Target sequence: MVNRELPDDAATRSLASAAAAALPRAPRPLCLSLAGTLGAGKTSFARAFLQALGHPGPVVSPTYTLVEPYEFEQFRVLHLDLYRISDPEELAFLGLRDIDRERDWLLVEWFANGEGWLPPPDVTLRLAYAGQGRHLQAAAAGEAGGVWLDAWQAQMACG

Starting binder sequence: MSLERLRRLAEKYARRLRREGLDPPSSDPYEFEFEYRGFVFQMEIYFLRNGRAHWAARFARRRR

Backbone model:
């Protein structure tokens, strides 16, 4: 269980950088669910995470993005924002059934709209407003997610 | 449509933009519509500082 106050964007970037640094410690690519209301910081976290992994450009706001792949040397991150999905079968039309479980990390906003067509989440990151800032809570739903969460917490302790 | 087919479509659009000299690094995407099985989607293309094209696909609406 990770539980953190995020008073500003710098705190979000620091937390996301630790998550990115912990990525090699995961025993396999994970499905990460970003939960929270509109504006709660899901996209800001996703942006900071992808940039910390080494994405060499901007991460535009992906509201309504069905799929946006980010390529790295040893893995790929598929950023999905399913806010506008009304029928989960729509995901199958765009080939999201060909996700490579050995290479593809999933970073999914509005996961419930894709339930049944995506792997179940290994970790759920819940973001909420907390005063003028945000609060992040992360919980694992299995062994692989737990390994990564432990590594993430260790990274935060080092820094 | 597969992720590989989407990538190939994005590369086709990117090649067109490059031929026209419209490929400087930018955070402002170029947008292209395409249809698949009765749905209309948008392909967004922008160029990274390393010269690669980055793409995203998003759902627009049902075609009539």
């Amino acid at each position: 269980m990770v539980n953190r106050e995020l008073p500003d964007d710098a705190a979000t970037r620091s937390l996301a950088s630790a998550a990115a640094a912990a990525l090699p410690r995961a025993p396999r690519p994970l499905c990460l669910s970003l939960a929270g209301t509109l504006g709660a910081g899901k996209t800001s976290f996703a942006r900071a995470f992808l940039q910390a992994l080494g994405h060499p450009g901007p991460v535009v706001s992906p509201t309504y993005t069905l799929v946006e792949p980010y390529e790295f040397e040893q893995f790929r991150v598929l950023h999905l924002d399913l806010y506008r999905i009304s029928d989960p079968e729509e995901l199958a039309f765009l080939g999201l059934r060909d996700i490579d479980r050995e290479r593809d990390w999933l970073l999914v906003e509005w996961f419930a709209n894709g339930e049944g067509w995506l792997p179940p989440p290994d970790v759920t990151l819940r973001l909420a407003y907390a005063g003028q800032g945000r609060h992040l809570q992360a919980a694992a739903a299995g062994e692989a997610g737990g390994v990564w969460l432990d590594a993430w917490q260790a990274q935060m302790a080092c820094g | 449509m597969s992720l590989e087919r989407l990538r190939r479509l994005a590369e086709k659009y990117a090649r067109r933009l490059r031929r026209e000299g419209l490929d400087p690094p930018s955070s402002d995407p170029y947008e292209f519509e395409f249809e698949y099985r009765g749905f209309v989607f948008q392909m967004e293309i922008y160029f990274l500082r390393n010269g690669r094209a980055h793409w995203a696909a998003r759902f627009a609406r049902r075609r009539r």

The target was the tRNA threonylcarbamoyltransferase ATPase subunit TsaE from an unclassified Salinisphaera, and the binder was a 64-residue minibinder. The site ran from a target loop (H55 to T65), along a strand (L66 to E71), to a helix and loop carrying F93, L94 and D98. The binder's third strand paired with the target strand through backbone hydrogen bonds from A57 to target L66 and V67. Its first helix lay near target L94 and D98, and its second strand reached from target F93 to P56. All structures and binding outcomes here came from structure prediction, and none was measured.

The predicted outcome of L3->Q/L6->F/F34->Y/F41->L was a large loss of binding. In the binder's first helix, L3 had packed against target L78 and D98, and L6 against target L94. On its strands, F41 had met target L66 and L94, while F34 only grazed L94. The variant had no reliable docked structure. All the substitutions bordered one largely nonpolar patch, and their effects could not be separated.

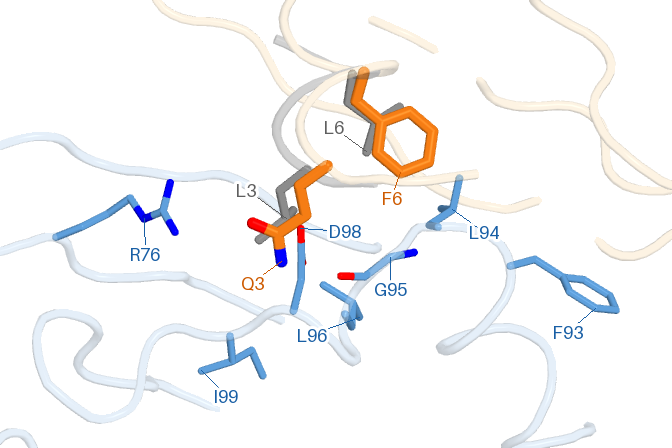
L3->Q and L6->F overlaid on the earlier pose near target L94 and D98, with old side chains gray, new ones orange and target residues blue. Only one of the repeated predictions is pictured each time, with dashes for its possible hydrogen bonds; the text goes by what most predictions agree on, which may be fewer bonds.

Once L48->A was introduced, the modelled interaction weakened sharply. L48, on the binder's second strand, had rested against target H55 and P56, and with alanine the binder could not be placed with confidence. A methyl group was probably too short to cover those rings.

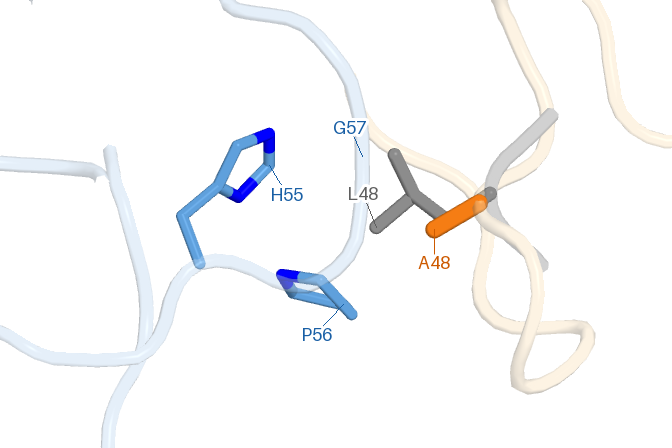
L48->A beside target H55, P56 and G57.

In this model, F41->M appeared to leave the binder no better or worse at binding. Methionine gave up the ring's packing on target L66 and only brushed L94. Meanwhile, binder L3 reached target L96, and binder Y46 packed on target P58 and hydrogen-bonded to its backbone, perhaps offsetting the loss. The starting sequence remained the best design so far.

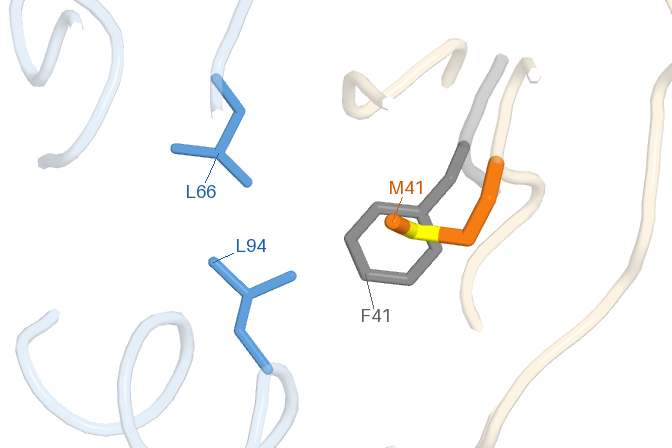
F41->M beside target L66 and L94.

The computed outcome of F59->H was no real change in binding. On the binder's third strand, phenylalanine had packed against target E90, whereas histidine lay against target R84. Binder A60 and F39 picked up target E90 and E89, respectively, and the Y46 hydrogen bond appeared again. This charged neighborhood seemed to accept a more polar ring, but the substitution was not kept.

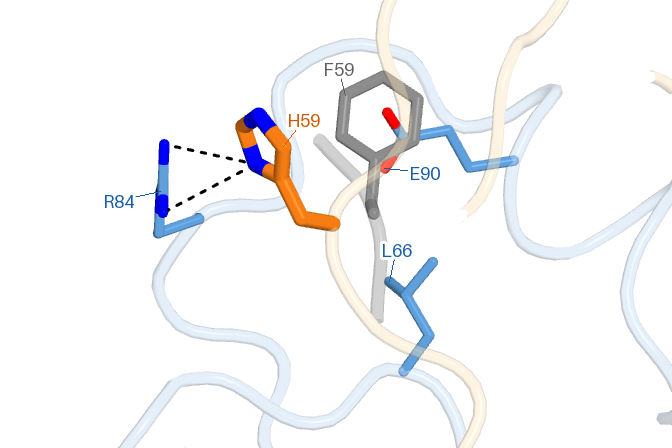
F59->H with target L66, R84 and E90.

Once L6->H was introduced, the predicted interaction became far weaker, and no dependable pose remained. Binder L6 had met target L94, leucine against leucine. A flat, polar imidazole probably made a poor replacement in that hydrophobic contact.

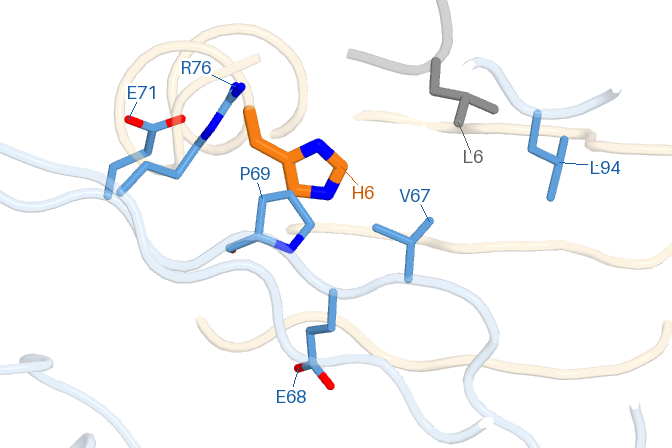
L6->H overlaid on the earlier pose, with target V67, R76 and L94 among the residues drawn.

In this model, L3->V appeared to leave the binder worse at binding. Binder L3 had packed on target L78 and D98, with a backbone hydrogen bond to D98, and the valine variant had no convincing placement. Valine is also nonpolar, but it is shorter and less suited to helices, and either property could have mattered.

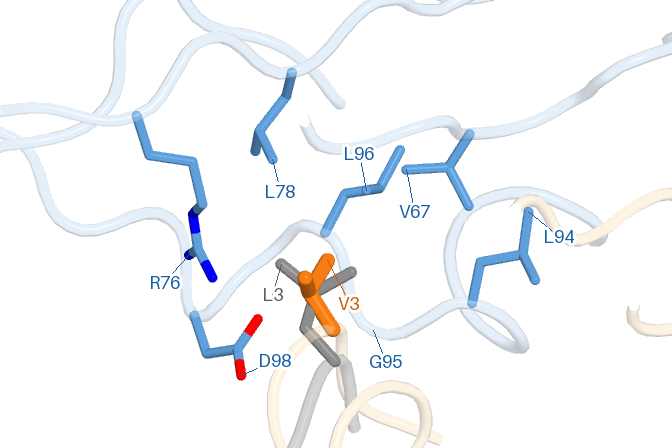
L3->V with target L78, L94 and D98 among its surroundings.

The predicted outcome of E4->D/L6->R/S26->L/L48->P was a steep loss of binding. Binder E4 had only skimmed target D98, and loop residue S26 had no stable contact. The likelier causes were a charge replacing the leucine against target L94, and a strand-disrupting proline replacing the leucine against target H55 and P56. With no trustworthy pose and several changes at once, this remained an inference.

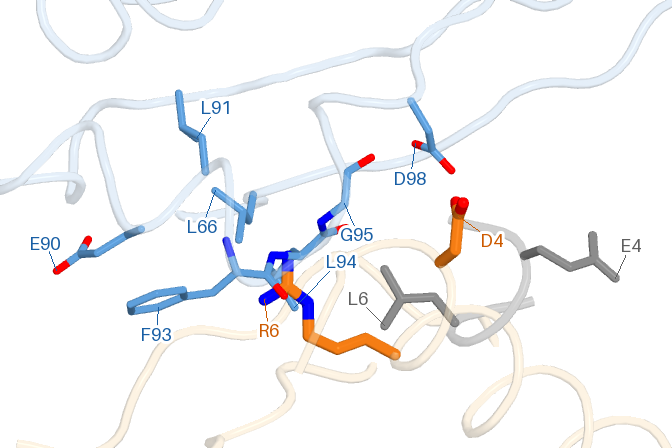
L6->R and E4->D overlaid on the earlier pose near target F93, L94 and D98.

Once R49->Q was introduced, the modelled interaction persisted essentially unaltered. Both side chains at this binder loop position made only glancing contact with target P56, so the positive charge seemed dispensable. Binder Y46 gained its hydrogen bond to the target P58 backbone, while binder F41 slipped off target L66. The substitution was not carried forward.

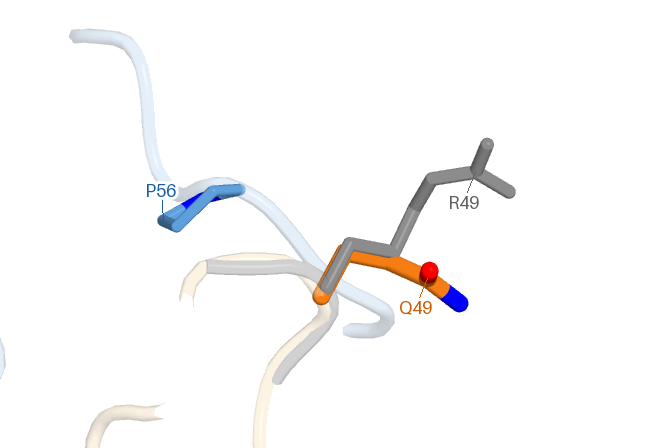
R49->Q beside target P56.

In this model, L3->Q/Y36->V/L48->Y/R58->L appeared to leave the binder much worse at binding. Besides altering the leucines against target L78 and P56, it removed the binder ring that lay on target F93 and the arginine that ran along target Y64 and T65. No credible pose emerged to show which change had mattered most.

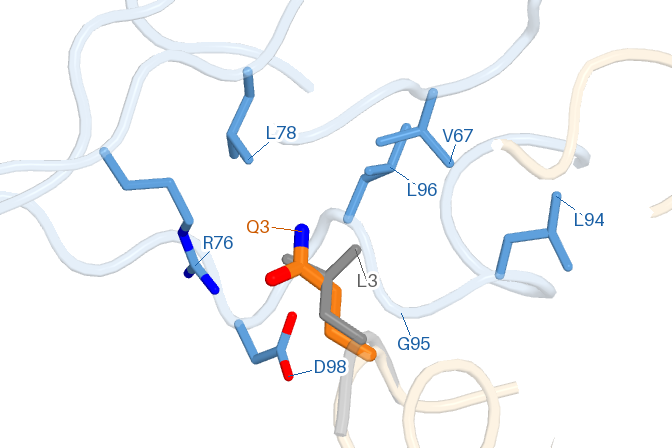
L3->Q overlaid on the earlier pose near target L78, L94 and D98.

The computed outcome of L3->K was a large loss of binding, without a reliable pose. Lysine might have been expected to pair with target D98, but it also brought a charge toward target L78. Together with the valine result, this suggested that binder position 3 needed both hydrophobicity and a leucine-like shape. The starting sequence was still the best design so far.

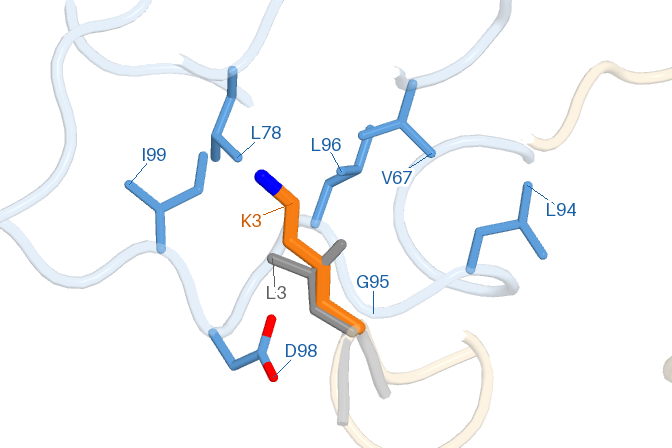
L3->K overlaid on the earlier pose near target L78, D98 and I99.

Once E44->F was introduced, the predicted interaction strengthened. The glutamate on the binder's second strand had made no lasting contact, whereas phenylalanine packed on target P62. Aromatic rings sit well against proline, and removing an acid near target E68 may also have helped. Binder L3 gained target I99, although binder F39 lost target E90 and binder F41 lost target L66. This became the best design so far.

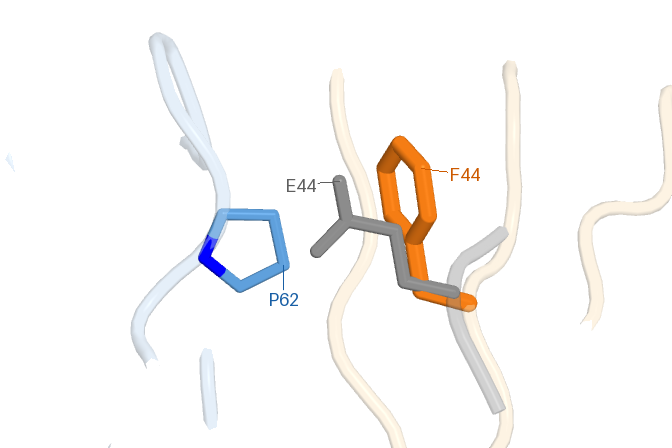
E44->F beside target P62.

In this model, L3->I/R37->H/R49->L/A56->L appeared to leave the binder worse at binding than the E44->F design. Binder I3 kept its backbone hydrogen bond to target D98 but lost the one to G95 and the packing on I99. Binder H37 still met target F93, and L49 remained marginal at target P56. On the third strand, L56 spread from target E68 onto P62 and T65, while binder F44 lost P62. The leucine may have displaced that ring, although it was not tested alone.

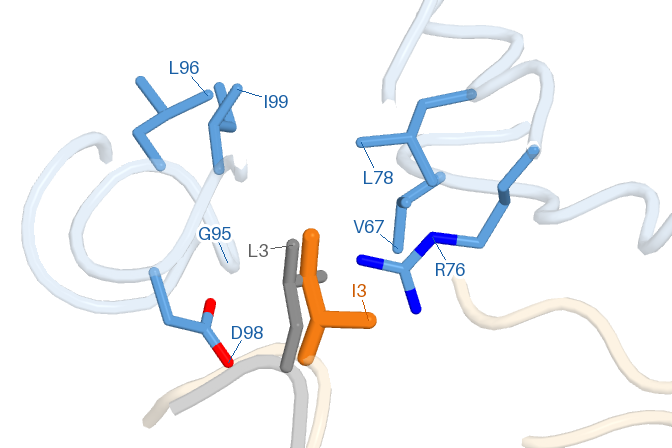
L3->I with target G95, D98 and I99 among the residues drawn.

The predicted outcome of F39->K was no real change in binding. On the binder's second strand, phenylalanine had touched target E89 and F93, and lysine kept only F93, presumably through its aliphatic stem. Binder F41 and F59 also settled onto target F93, and F59 reached target L66, while binder L3 lost target I99. The neighboring rings may have compensated, and the E44->F design stayed in place.

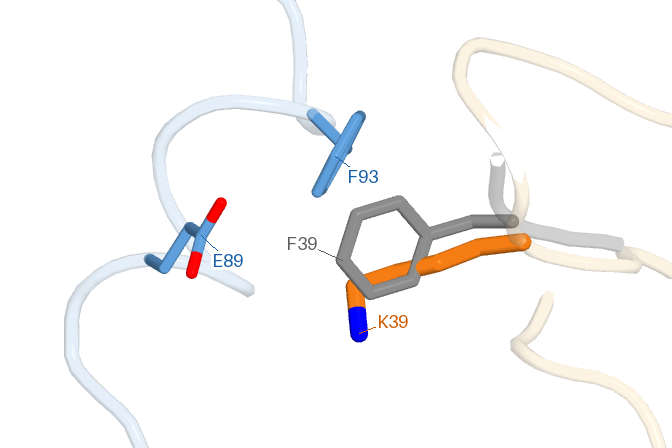
F39->K beside target E89 and F93.

Once A56->G was introduced, the modelled interaction grew stronger. The alanine had packed on target E68, whereas glycine hardly met T65, V67 or E68. Binder F44, however, now packed on target T65 and E68, suggesting that losing the methyl group made room for the ring. This also fitted the apparent crowding by leucine at position 56. The Y46 hydrogen bond to target P58 returned, but it had also accompanied variants that did not improve. E44->F/A56->G became the best design so far.

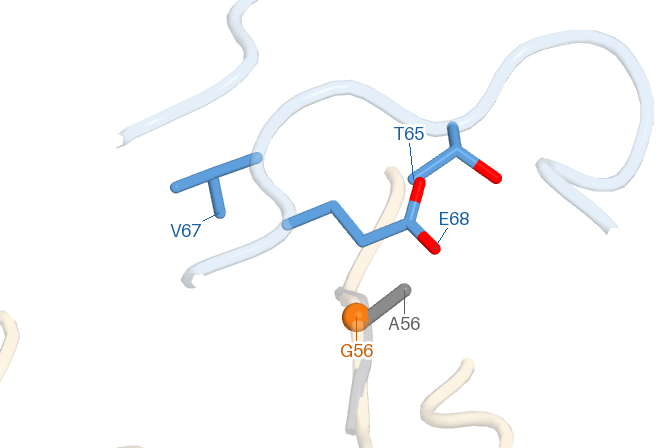
A56->G beside target T65, V67 and E68.

In this model, A60->L appeared to leave binding about where it was. Neither side chain at this binder loop position held a contact with the target, so the added hydrophobic surface apparently had nothing to bury against. It was not kept.

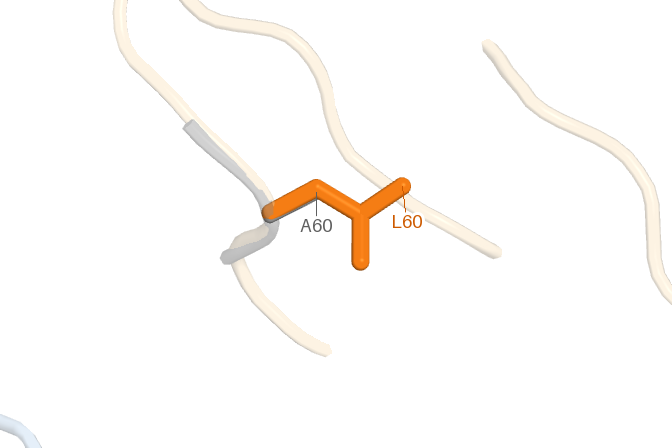
A60->L, with no target residue close enough to be drawn.

The computed outcome of S27->D/D28->E/F39->K/R49->Y was a gain in binding over E44->F/A56->G. Binder R49 had by then packed on target P56 and formed a backbone hydrogen bond with it. Tyrosine kept both and extended across target G57 and P58. Binder D27 touched target P58 as serine had, and position 28 stayed clear of the target. Binder K39 met target F93, where F39 no longer had a steady contact, and binder F59 gained target L66. A ring lying along the proline-rich loop was a plausible cause, but no variant isolated it. All four substitutions were kept.

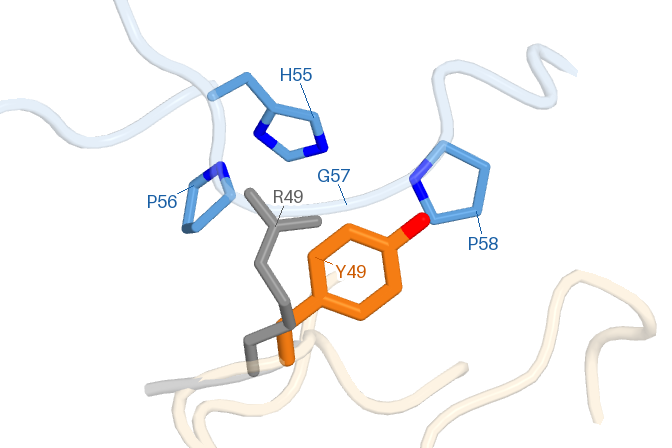
R49->Y beside target H55, P56, G57 and P58.

The best design overall carried S27->D/D28->E/F39->K/E44->F/R49->Y/A56->G. It had a confidently modelled interface and was predicted to bind far better than the start.

Final binder sequence: MSLERLRRLAEKYARRLRREGLDPPSDEPYEFEFEYRGKVFQMFIYFLYNGRAHWGARFARRRR

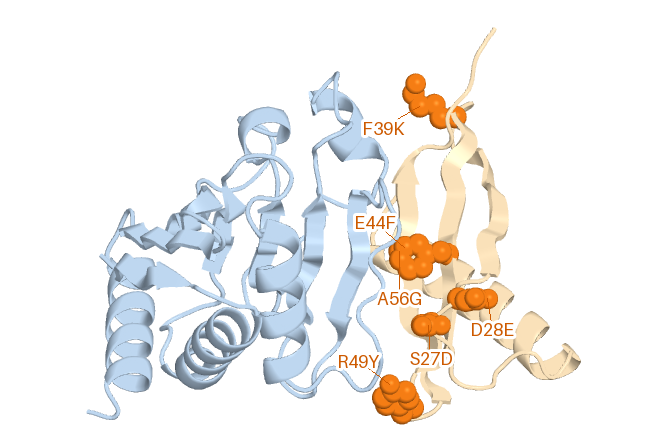
The final complex, with the target pale blue, the binder pale orange and the side chains that differ from the start as orange spheres.

Against this target, the predictions favored hydrophobic anchors on both sides of a strand pairing. Binder L3 lay against target L78 and D98, L6 against target L94, and L48 against target H55 and P56. Leucine was the preferred side chain at each, since every variant that replaced one fared worse. Between them, the final model kept the backbone pairing of binder A57 with target L66 and V67, and the hydrogen bond from binder H54 to target E68, though neither binder residue was varied.

The predictions also favored aromatic rings along the target's proline-rich loop: phenylalanine at binder position 44 against target P62, with glycine at 56 apparently giving it room, and, less certainly, tyrosine at 49 across target P56 to P58. Binder positions 39, 41, 59 and 60 tolerated the single substitutions tried. The changes to avoid were shortening the anchoring leucines, making them polar or charged, and probably adding bulk at position 56.